# Designing an antibody Fv against Cas2

The target is the CRISPR-associated endoribonuclease Cas2 from Chloroflexota: MAKGRGGKDGERQRAIEPGESLTVRNRRRWFVVSYDIPDDRRRTKVMKTLNGFGKRVQYSVFECDLKQSDLERLCTLLRRLIDERQDDVRIYGLCDLCVDKVVMLGLAQRHASRAYVVV

The starting binder is this Fv: VH: QVQLKQSGPGLVQPSQSLSITCTVSGFSLDDNDVHWVRQSPGKGLEWLGLIRSGGITNYSPAFISRLSISEDNSKSQVFFKMNSLQADDTAIYFCARLLITPRGIAMDYWGQGTSVTVSS VL: DIVMTQSQKFMSTTVGDRVSITCKASQNINDFLAWYQQKPGQSPKLLIYSASSRYTGVPDRFTGSGSGTDFTLTISNMQSEDLADYFCQQFIDYPSLTFGGGTKLEIK

Co-folded model of the target and the binder:
Amino acid sequence: MAKGRGGKDGERQRAIEPGESLTVRNRRRWFVVSYDIPDDRRRTKVMKTLNGFGKRVQYSVFECDLKQSDLERLCTLLRRLIDERQDDVRIYGLCDLCVDKVVMLGLAQRHASRAYVVV
Amino acid sequence: QVQLKQSGPGLVQPSQSLSITCTVSGFSLDDNDVHWVRQSPGKGLEWLGLIRSGGITNYSPAFISRLSISEDNSKSQVFFKMNSLQADDTAIYFCARLLITPRGIAMDYWGQGTSVTVSS
Amino acid sequence: DIVMTQSQKFMSTTVGDRVSITCKASQNINDFLAWYQQKPGQSPKLLIYSASSRYTGVPDRFTGSGSGTDFTLTISNMQSEDLADYFCQQFIDYPSLTFGGGTKLEIK
């Protein structure tokens, strides 16, 4: 018997180890995507793509609630759209504690999507 | 084995709602987009909208006022609902998986289609 | 929206022939293009992605070419089972993805 009937662990064997890759892949984090793309056509394509992943909060800034697979898909799409010699795209992942440290000034509001509020 | 199976009514009266369920297997809704496309003789293939992990949706502007896509990940199901159907909504409705990889992007698996007729 | 145009709605051919189906985009889509085959009563099946990459299980007689705005699907050595509609689709405007109007391939 691989598992006793101790009851304290009714969970399954090796598939439930805390902190394993599957748990990390399912965890959502807040990402800030900022881009500086001089070509109008490429910039528009990047903006349209990002609308599928998050919310535009400034002209060239999106806030996205993503799990790891969403981030990988977004990066795959963006990498095929940009010109690496001319375009600059930055993606900042925020830890749970770091989200609470974000300072909002002026018209800025924390967007209430299930992605921003729940981590 | 990747598969998408569709269910839902084939005949709908004008101004009623269409509901289609797409049940997926062989992949996780948490890691993949599911898109909806319809095909009609007059307009060919039209993209309608998508859902991806976390219940995030995008809708075609032409349909956003009457289209709702949702999911139940525990049952591997995507739900498509379109309100206020009219005769020109008569079409075959498909769900499809969007494959996004470094090598390319395409709809690699499609449901069998749901033929919808809007009677007068 | 990006308009995808397949100028030939119908094409007649014979078994063994080489057939070329064209697709034009209203603006540059790089290689963000897929080709599908759809037989009567069936859903579309993926043939080509990224303009020229053959999907798994697709016979070598199907070849995709082109980039930018002009794309071609070529079927060498036509077979009777290749009787179908053929559609192109662009993916550069994700998530708003548009299709060509289709080309129906008729044998004989």

Numbering runs sequentially along each chain, and binder residues are marked heavy or light. All structures and binding outcomes here are computer predictions, not measurements.

The site is largely helical and rich in positive charge. Acidic binder residues pair with target K45, K48, K67, R73 and R80, while both CDR3 loops cover a hydrophobic patch that includes F53, L77 and L81. Each trial is compared with the parent sequence, the best design so far.

## Heavy D33G and G54I, light S50T and D93Y

Is this variant predicted to bind less tightly than the parent sequence? Yes, and it has no reliable pose. Heavy D33 paired with target R73, and light D93 with K45 and K48. Losing both acids may outweigh the other swaps, which only graze the target.

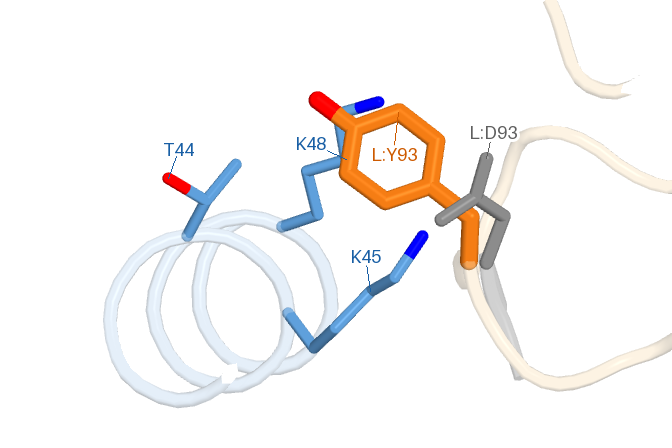
Light D93Y near target T44, K45 and K48, with the old side chain gray, the new orange and the target blue. Each close-up shows one of several predicted models, with close polar atoms joined by dashes; the text goes by what most predictions agree on, which may be fewer bonds.

## Light I92V and Y94W

Would you expect a stronger or weaker binder? The prediction is stronger. The pose shifts, and light V92 gives up target L81 but hydrogen-bonds to T49 through its backbone. Light W94 retains tyrosine's contacts with F53 and L77, adds T49 and G52, and makes a backbone bond to K48. The broader ring plausibly covers the patch better. Both swaps carry forward.

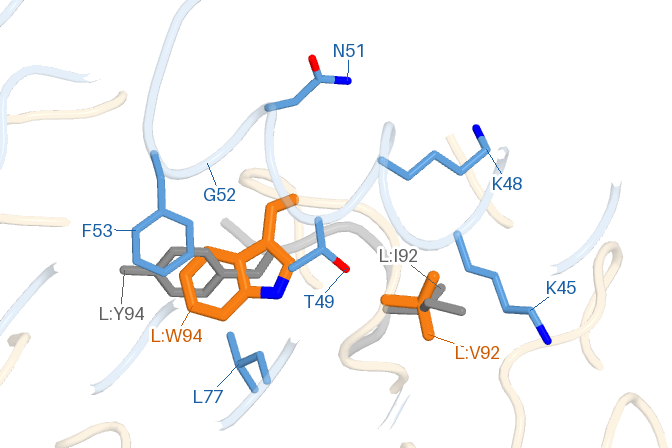
Light Y94W and I92V near target K45, K48, T49, F53 and L77.

## Heavy S53Q and G104Q, light Q27N and P95K

Do these swaps damage predicted binding? They do, severely, leaving no dependable pose. Heavy S53 hydrogen-bonded to target R28 and K67, where glutamine may be too long. The other three positions had little contact.

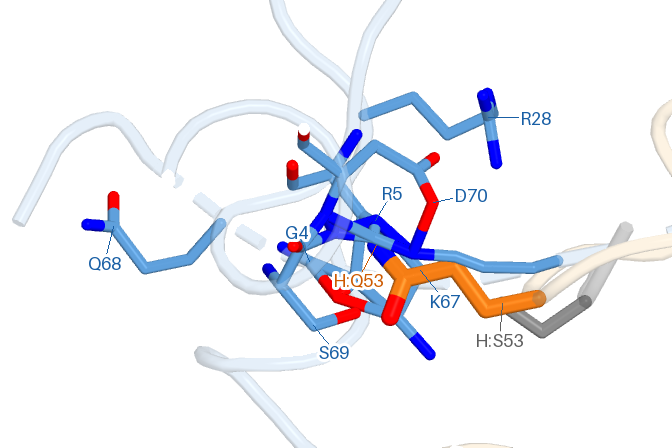
Heavy S53Q near target R28, K67 and D70.

## Heavy R52M and G54A

Could this pair boost affinity? No, predicted binding drops sharply and the pose becomes uncertain. Heavy R52 paired with target D70, bonded to the backbone of G52 and lay against F53. Methionine cannot replace those polar interactions, which may matter more than the alanine beside R28.

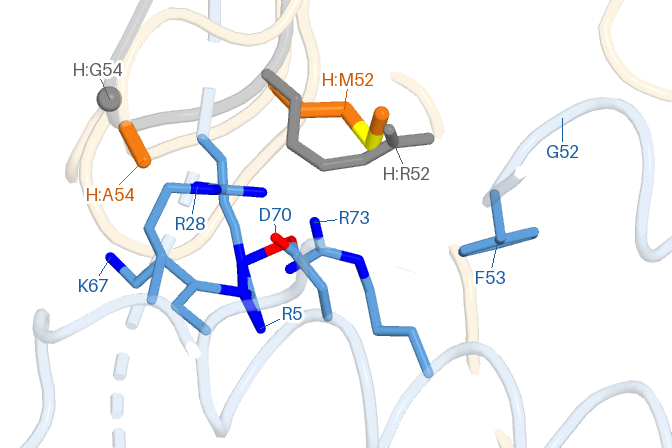
Heavy R52M and G54A near target R28, G52, F53 and D70.

## Heavy G54K, light F32Y

Is this variant's predicted grip looser? Yes, much looser, with no trustworthy pose. Heavy K54 brings positive charge toward target R28, while light Y32 adds a hydroxyl to a ring that rested on R80 and L81. Either could be responsible.

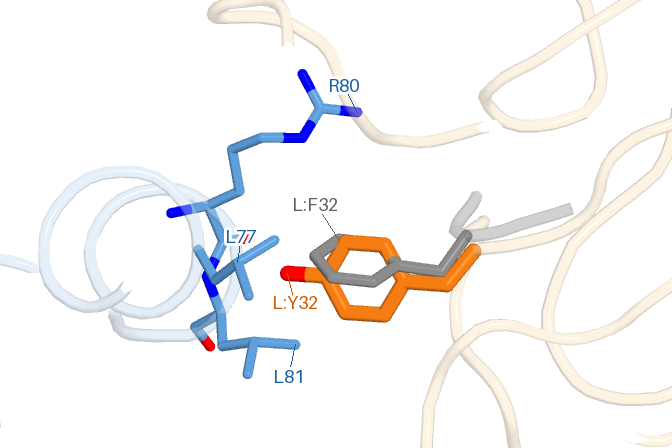
Light F32Y near target L77, R80 and L81.

## Heavy R52H, G55V and A106D, light V92K

Should we expect stronger or weaker binding here? Far weaker, and no clear pose emerges. Histidine lacks heavy R52's reach toward target D70, and light K92 may repel K45. Heavy G55 and A106 had no consistent contacts.

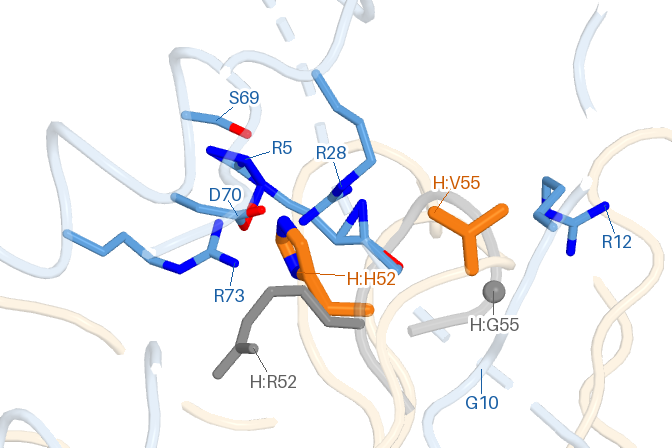
Heavy R52H and G55V near target R28, D70 and R73.

## Heavy G54E and R103S

Does this pair harm predicted binding? No, it improves greatly. In a shifted pose, heavy E54 lies against target R28 and K67 and forms a salt bridge with K67, where glycine only brushed R28. Heavy S103 keeps the backbone bond to R80 while shedding a positive charge. Both plausibly suit this basic surface, and both carry forward.

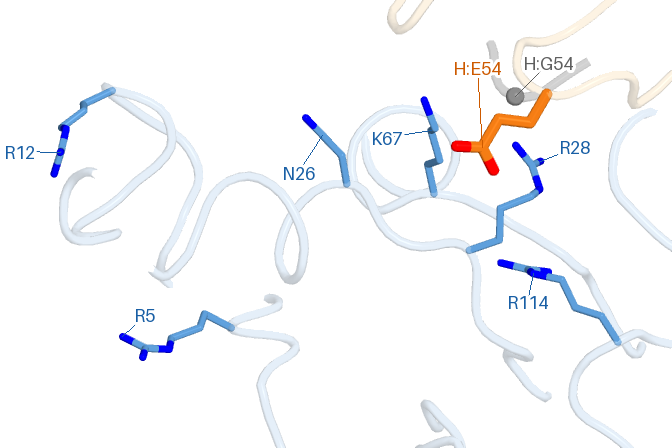
Heavy G54E near target R28 and K67.

## Heavy G104E, light Q27D, S50E and D93W

Could these swaps raise affinity? No, the prediction is much worse, without a convincing pose. Light D93's salt bridge to target K48 and light S50's hydrogen bond to R80 both lose their original side chains. Three new acids fail to compensate, suggesting that placement matters as well as charge.

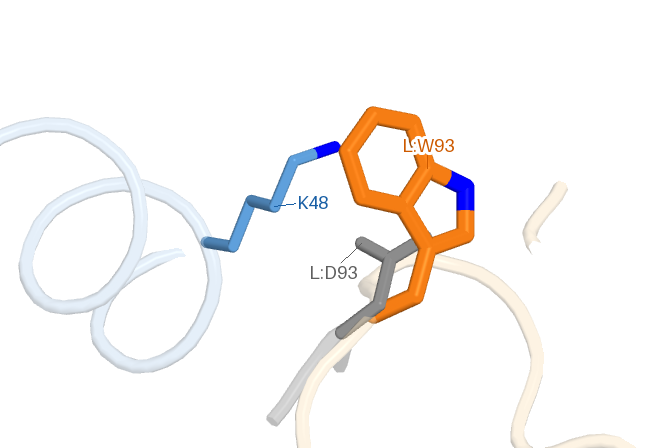
Light D93W beside target K48.

## Heavy S53Y and S103E

Is this variant predicted to bind less tightly? Yes, far less, and its pose is unresolved. Tyrosine may crowd the spot where heavy S53 bonded to target R28 and K67. Heavy S103 bonded to R80 through its backbone, so the glutamate's effect is unclear.

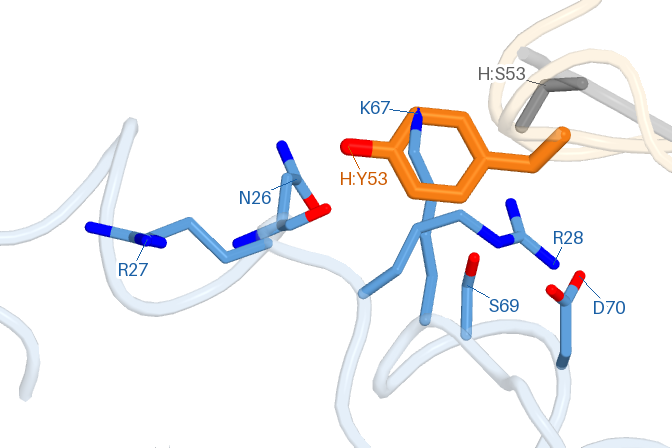
Heavy S53Y near target R28, K67 and D70.

## Heavy G104S, light Q27E

Would you predict a stronger or weaker binder? Much weaker. Light E27 gains a salt bridge to target K48 as light D93 loses its own. Heavy S104, like glycine, only skims R80, but neighboring heavy P102 and S103 lose their backbone bonds to it. The loop may need glycine's flexibility.

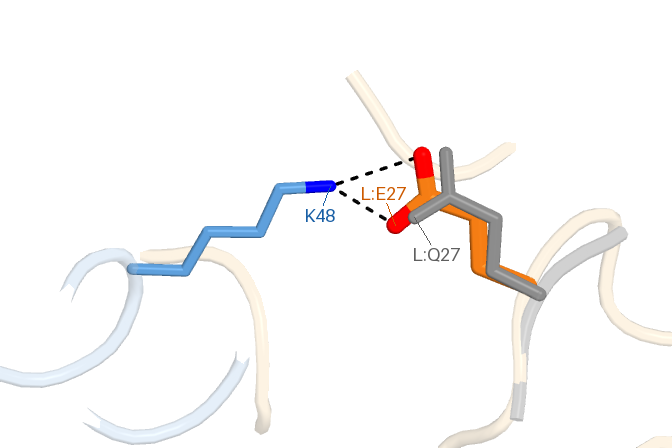
Light Q27E beside target K48.

## Heavy P102V, light W94F

Do these swaps hurt predicted binding? They do, badly. Light F94 still covers target G52 and L77 but loses T49, F53 and the backbone bond to K48. Heavy V102 loses proline's packing on T76 and its backbone bond to R80. Both CDR3 loops appear to loosen.

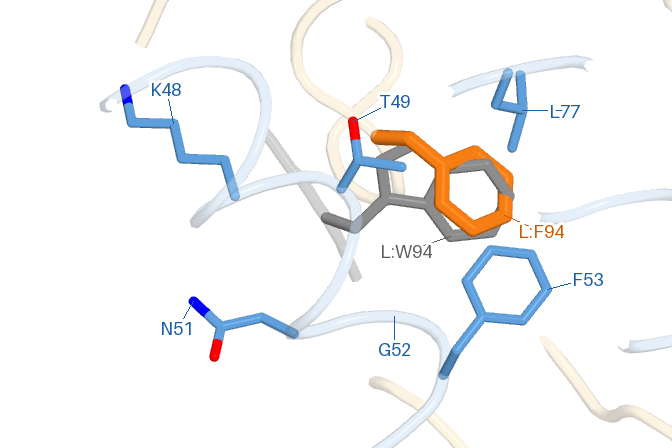
Light W94F near target K48, T49, G52, F53 and L77.

## Heavy N58I and T101G

Could this pair strengthen binding? No, it is predicted to stay about level. Heavy I58 settles against target G52, which asparagine only brushed, while heavy G101 loses a faint contact with R80. Some packing on T76 and L77 is also lost, so the effects may cancel. Neither swap is kept.

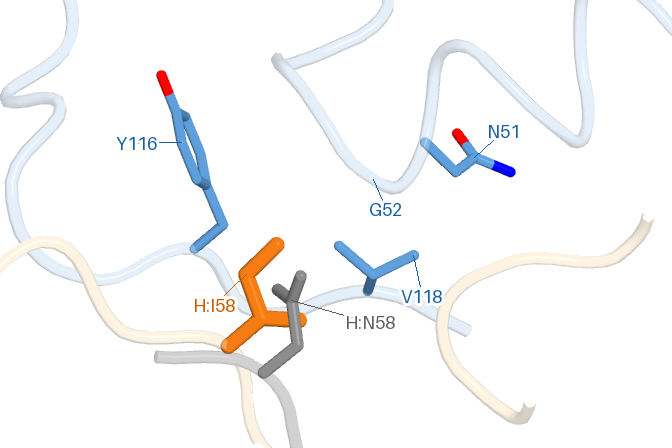
Heavy N58I near target N51 and G52.

## Heavy N58I, light Q27E, P95T and L97F

Is this combination predicted to bind less tightly? No, it binds more tightly in the model. Heavy I58 now packs against target A2 as well as G52, and light E27 takes over the K48 salt bridge from light D93. Light T95 merely grazes N51, and light F97 has no lasting contact.

All four carry forward, though none can be credited alone. Light Q27E's earlier failure now looks more likely to reflect its partner, heavy G104S.

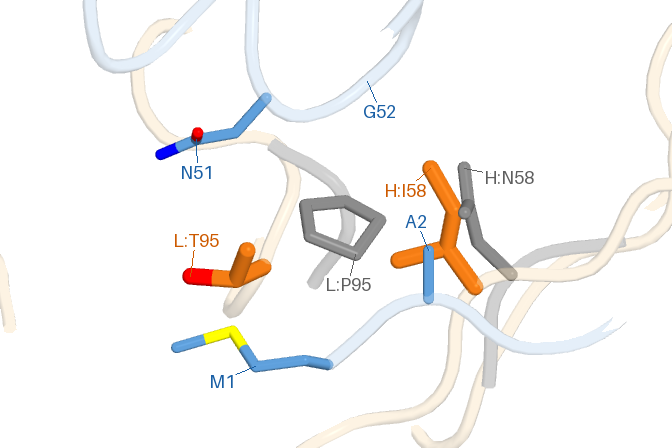
Heavy N58I and light P95T near target M1, A2, N51 and G52.

## Heavy S53N and G55P, I100A and I105V

Would you expect stronger or weaker binding? Weaker. Shortening heavy I100 and I105 withdraws packing from target R73, T76 and L77. Heavy N53 loses serine's bonds to R28, and heavy E54 loses its salt bridge, by now also with R28. New contacts from heavy N53 to K67 and heavy P55 to R114 apparently fall short.

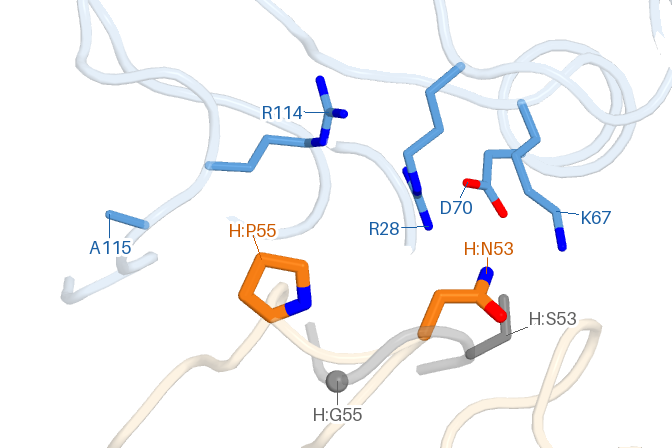
Heavy S53N and G55P near target R28, K67 and R114.

## Heavy T57W, Y59W and S103V, light N30W

Do these swaps damage predicted binding? Yes, greatly. Heavy T57 and Y59 made backbone bonds to target K3 and M1, and neither tryptophan holds contact. Light W30 packs against R41, R42 and K45 but loses asparagine's hydrogen bonds to K45 and R80. Heavy V103 gains a backbone bond to R80, seemingly too little to offset this.

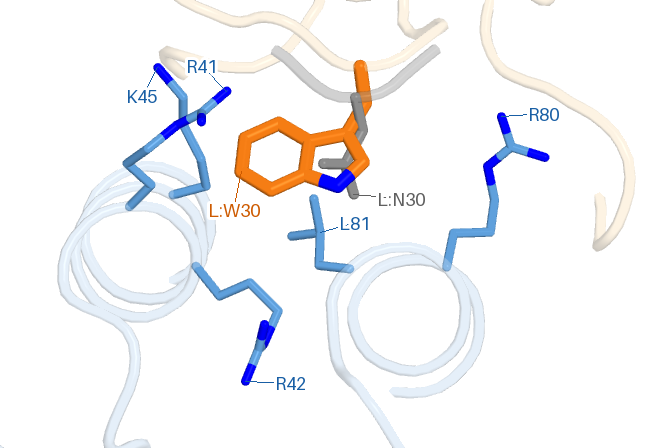
Light N30W near target R41, R42, K45 and R80.

## Heavy G104F, light W94Y

Could this pair boost affinity? No, predicted binding falls. Light Y94 keeps tryptophan's contacts and heavy F104 only grazes target R80, so their own contacts explain little. Heavy P102 loses its backbone bond to R80, as it did with G104S, again suggesting a disturbed loop.

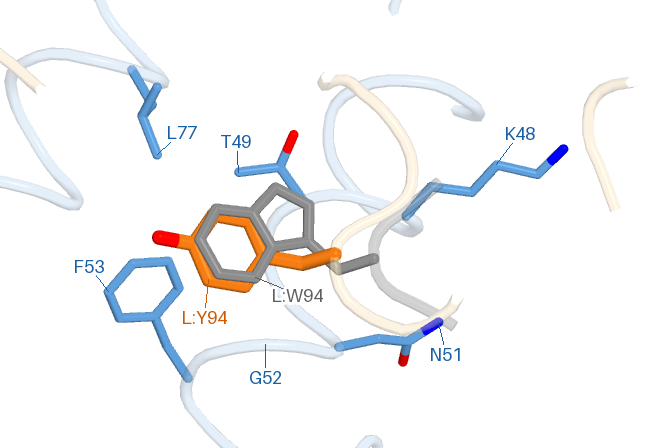
Light W94Y near target K48, T49, G52, F53 and L77.

## What this target wants

The best design carries heavy G54E, N58I and R103S with light Q27E, I92V, Y94W, P95T and L97F. It has a confidently modelled interface and is predicted to bind far better than the start: VH: QVQLKQSGPGLVQPSQSLSITCTVSGFSLDDNDVHWVRQSPGKGLEWLGLIRSEGITIYSPAFISRLSISEDNSKSQVFFKMNSLQADDTAIYFCARLLITPSGIAMDYWGQGTSVTVSS VL: DIVMTQSQKFMSTTVGDRVSITCKASENINDFLAWYQQKPGQSPKLLIYSASSRYTGVPDRFTGSGSGTDFTLTISNMQSEDLADYFCQQFVDWTSFTFGGGTKLEIK

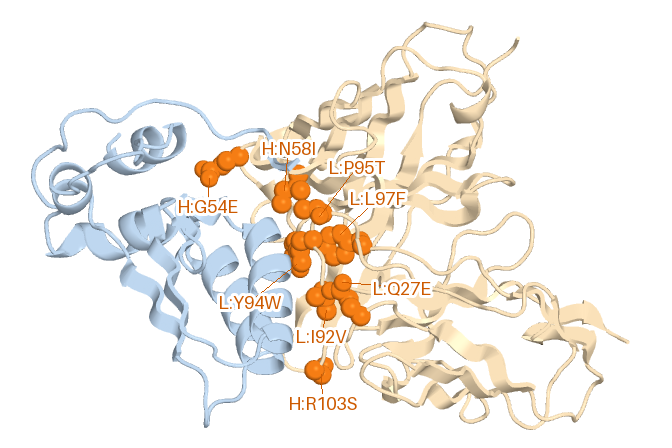
The final complex, with the target pale blue, the binder pale orange and changed side chains as orange spheres.

The predictions favor well-placed acids around a hydrophobic center. Heavy D30, D33 and E54 pair with target K67, R73 and R28, and light E27 and D31 with K48 and R80. In the center, they favor a broad ring at light 94, full-sized isoleucines at heavy 100 and 105, and light F32, together covering F53, L77 and L81.

Hydrogen bonds complete the interface: heavy R52 to G52, heavy S53 to R28, heavy P102 to R80, light N30 to K45 and light V92 to T49. Heavy T57 and Y59, flanking hydrophobic I58, hold the target's N-terminus.

The predictions disfavor enlarging heavy S53 or G104, replacing heavy R52, trading light D93 for an aromatic, and adding lysines near the target's basic residues. Since every trial combined swaps, these preferences remain inferences.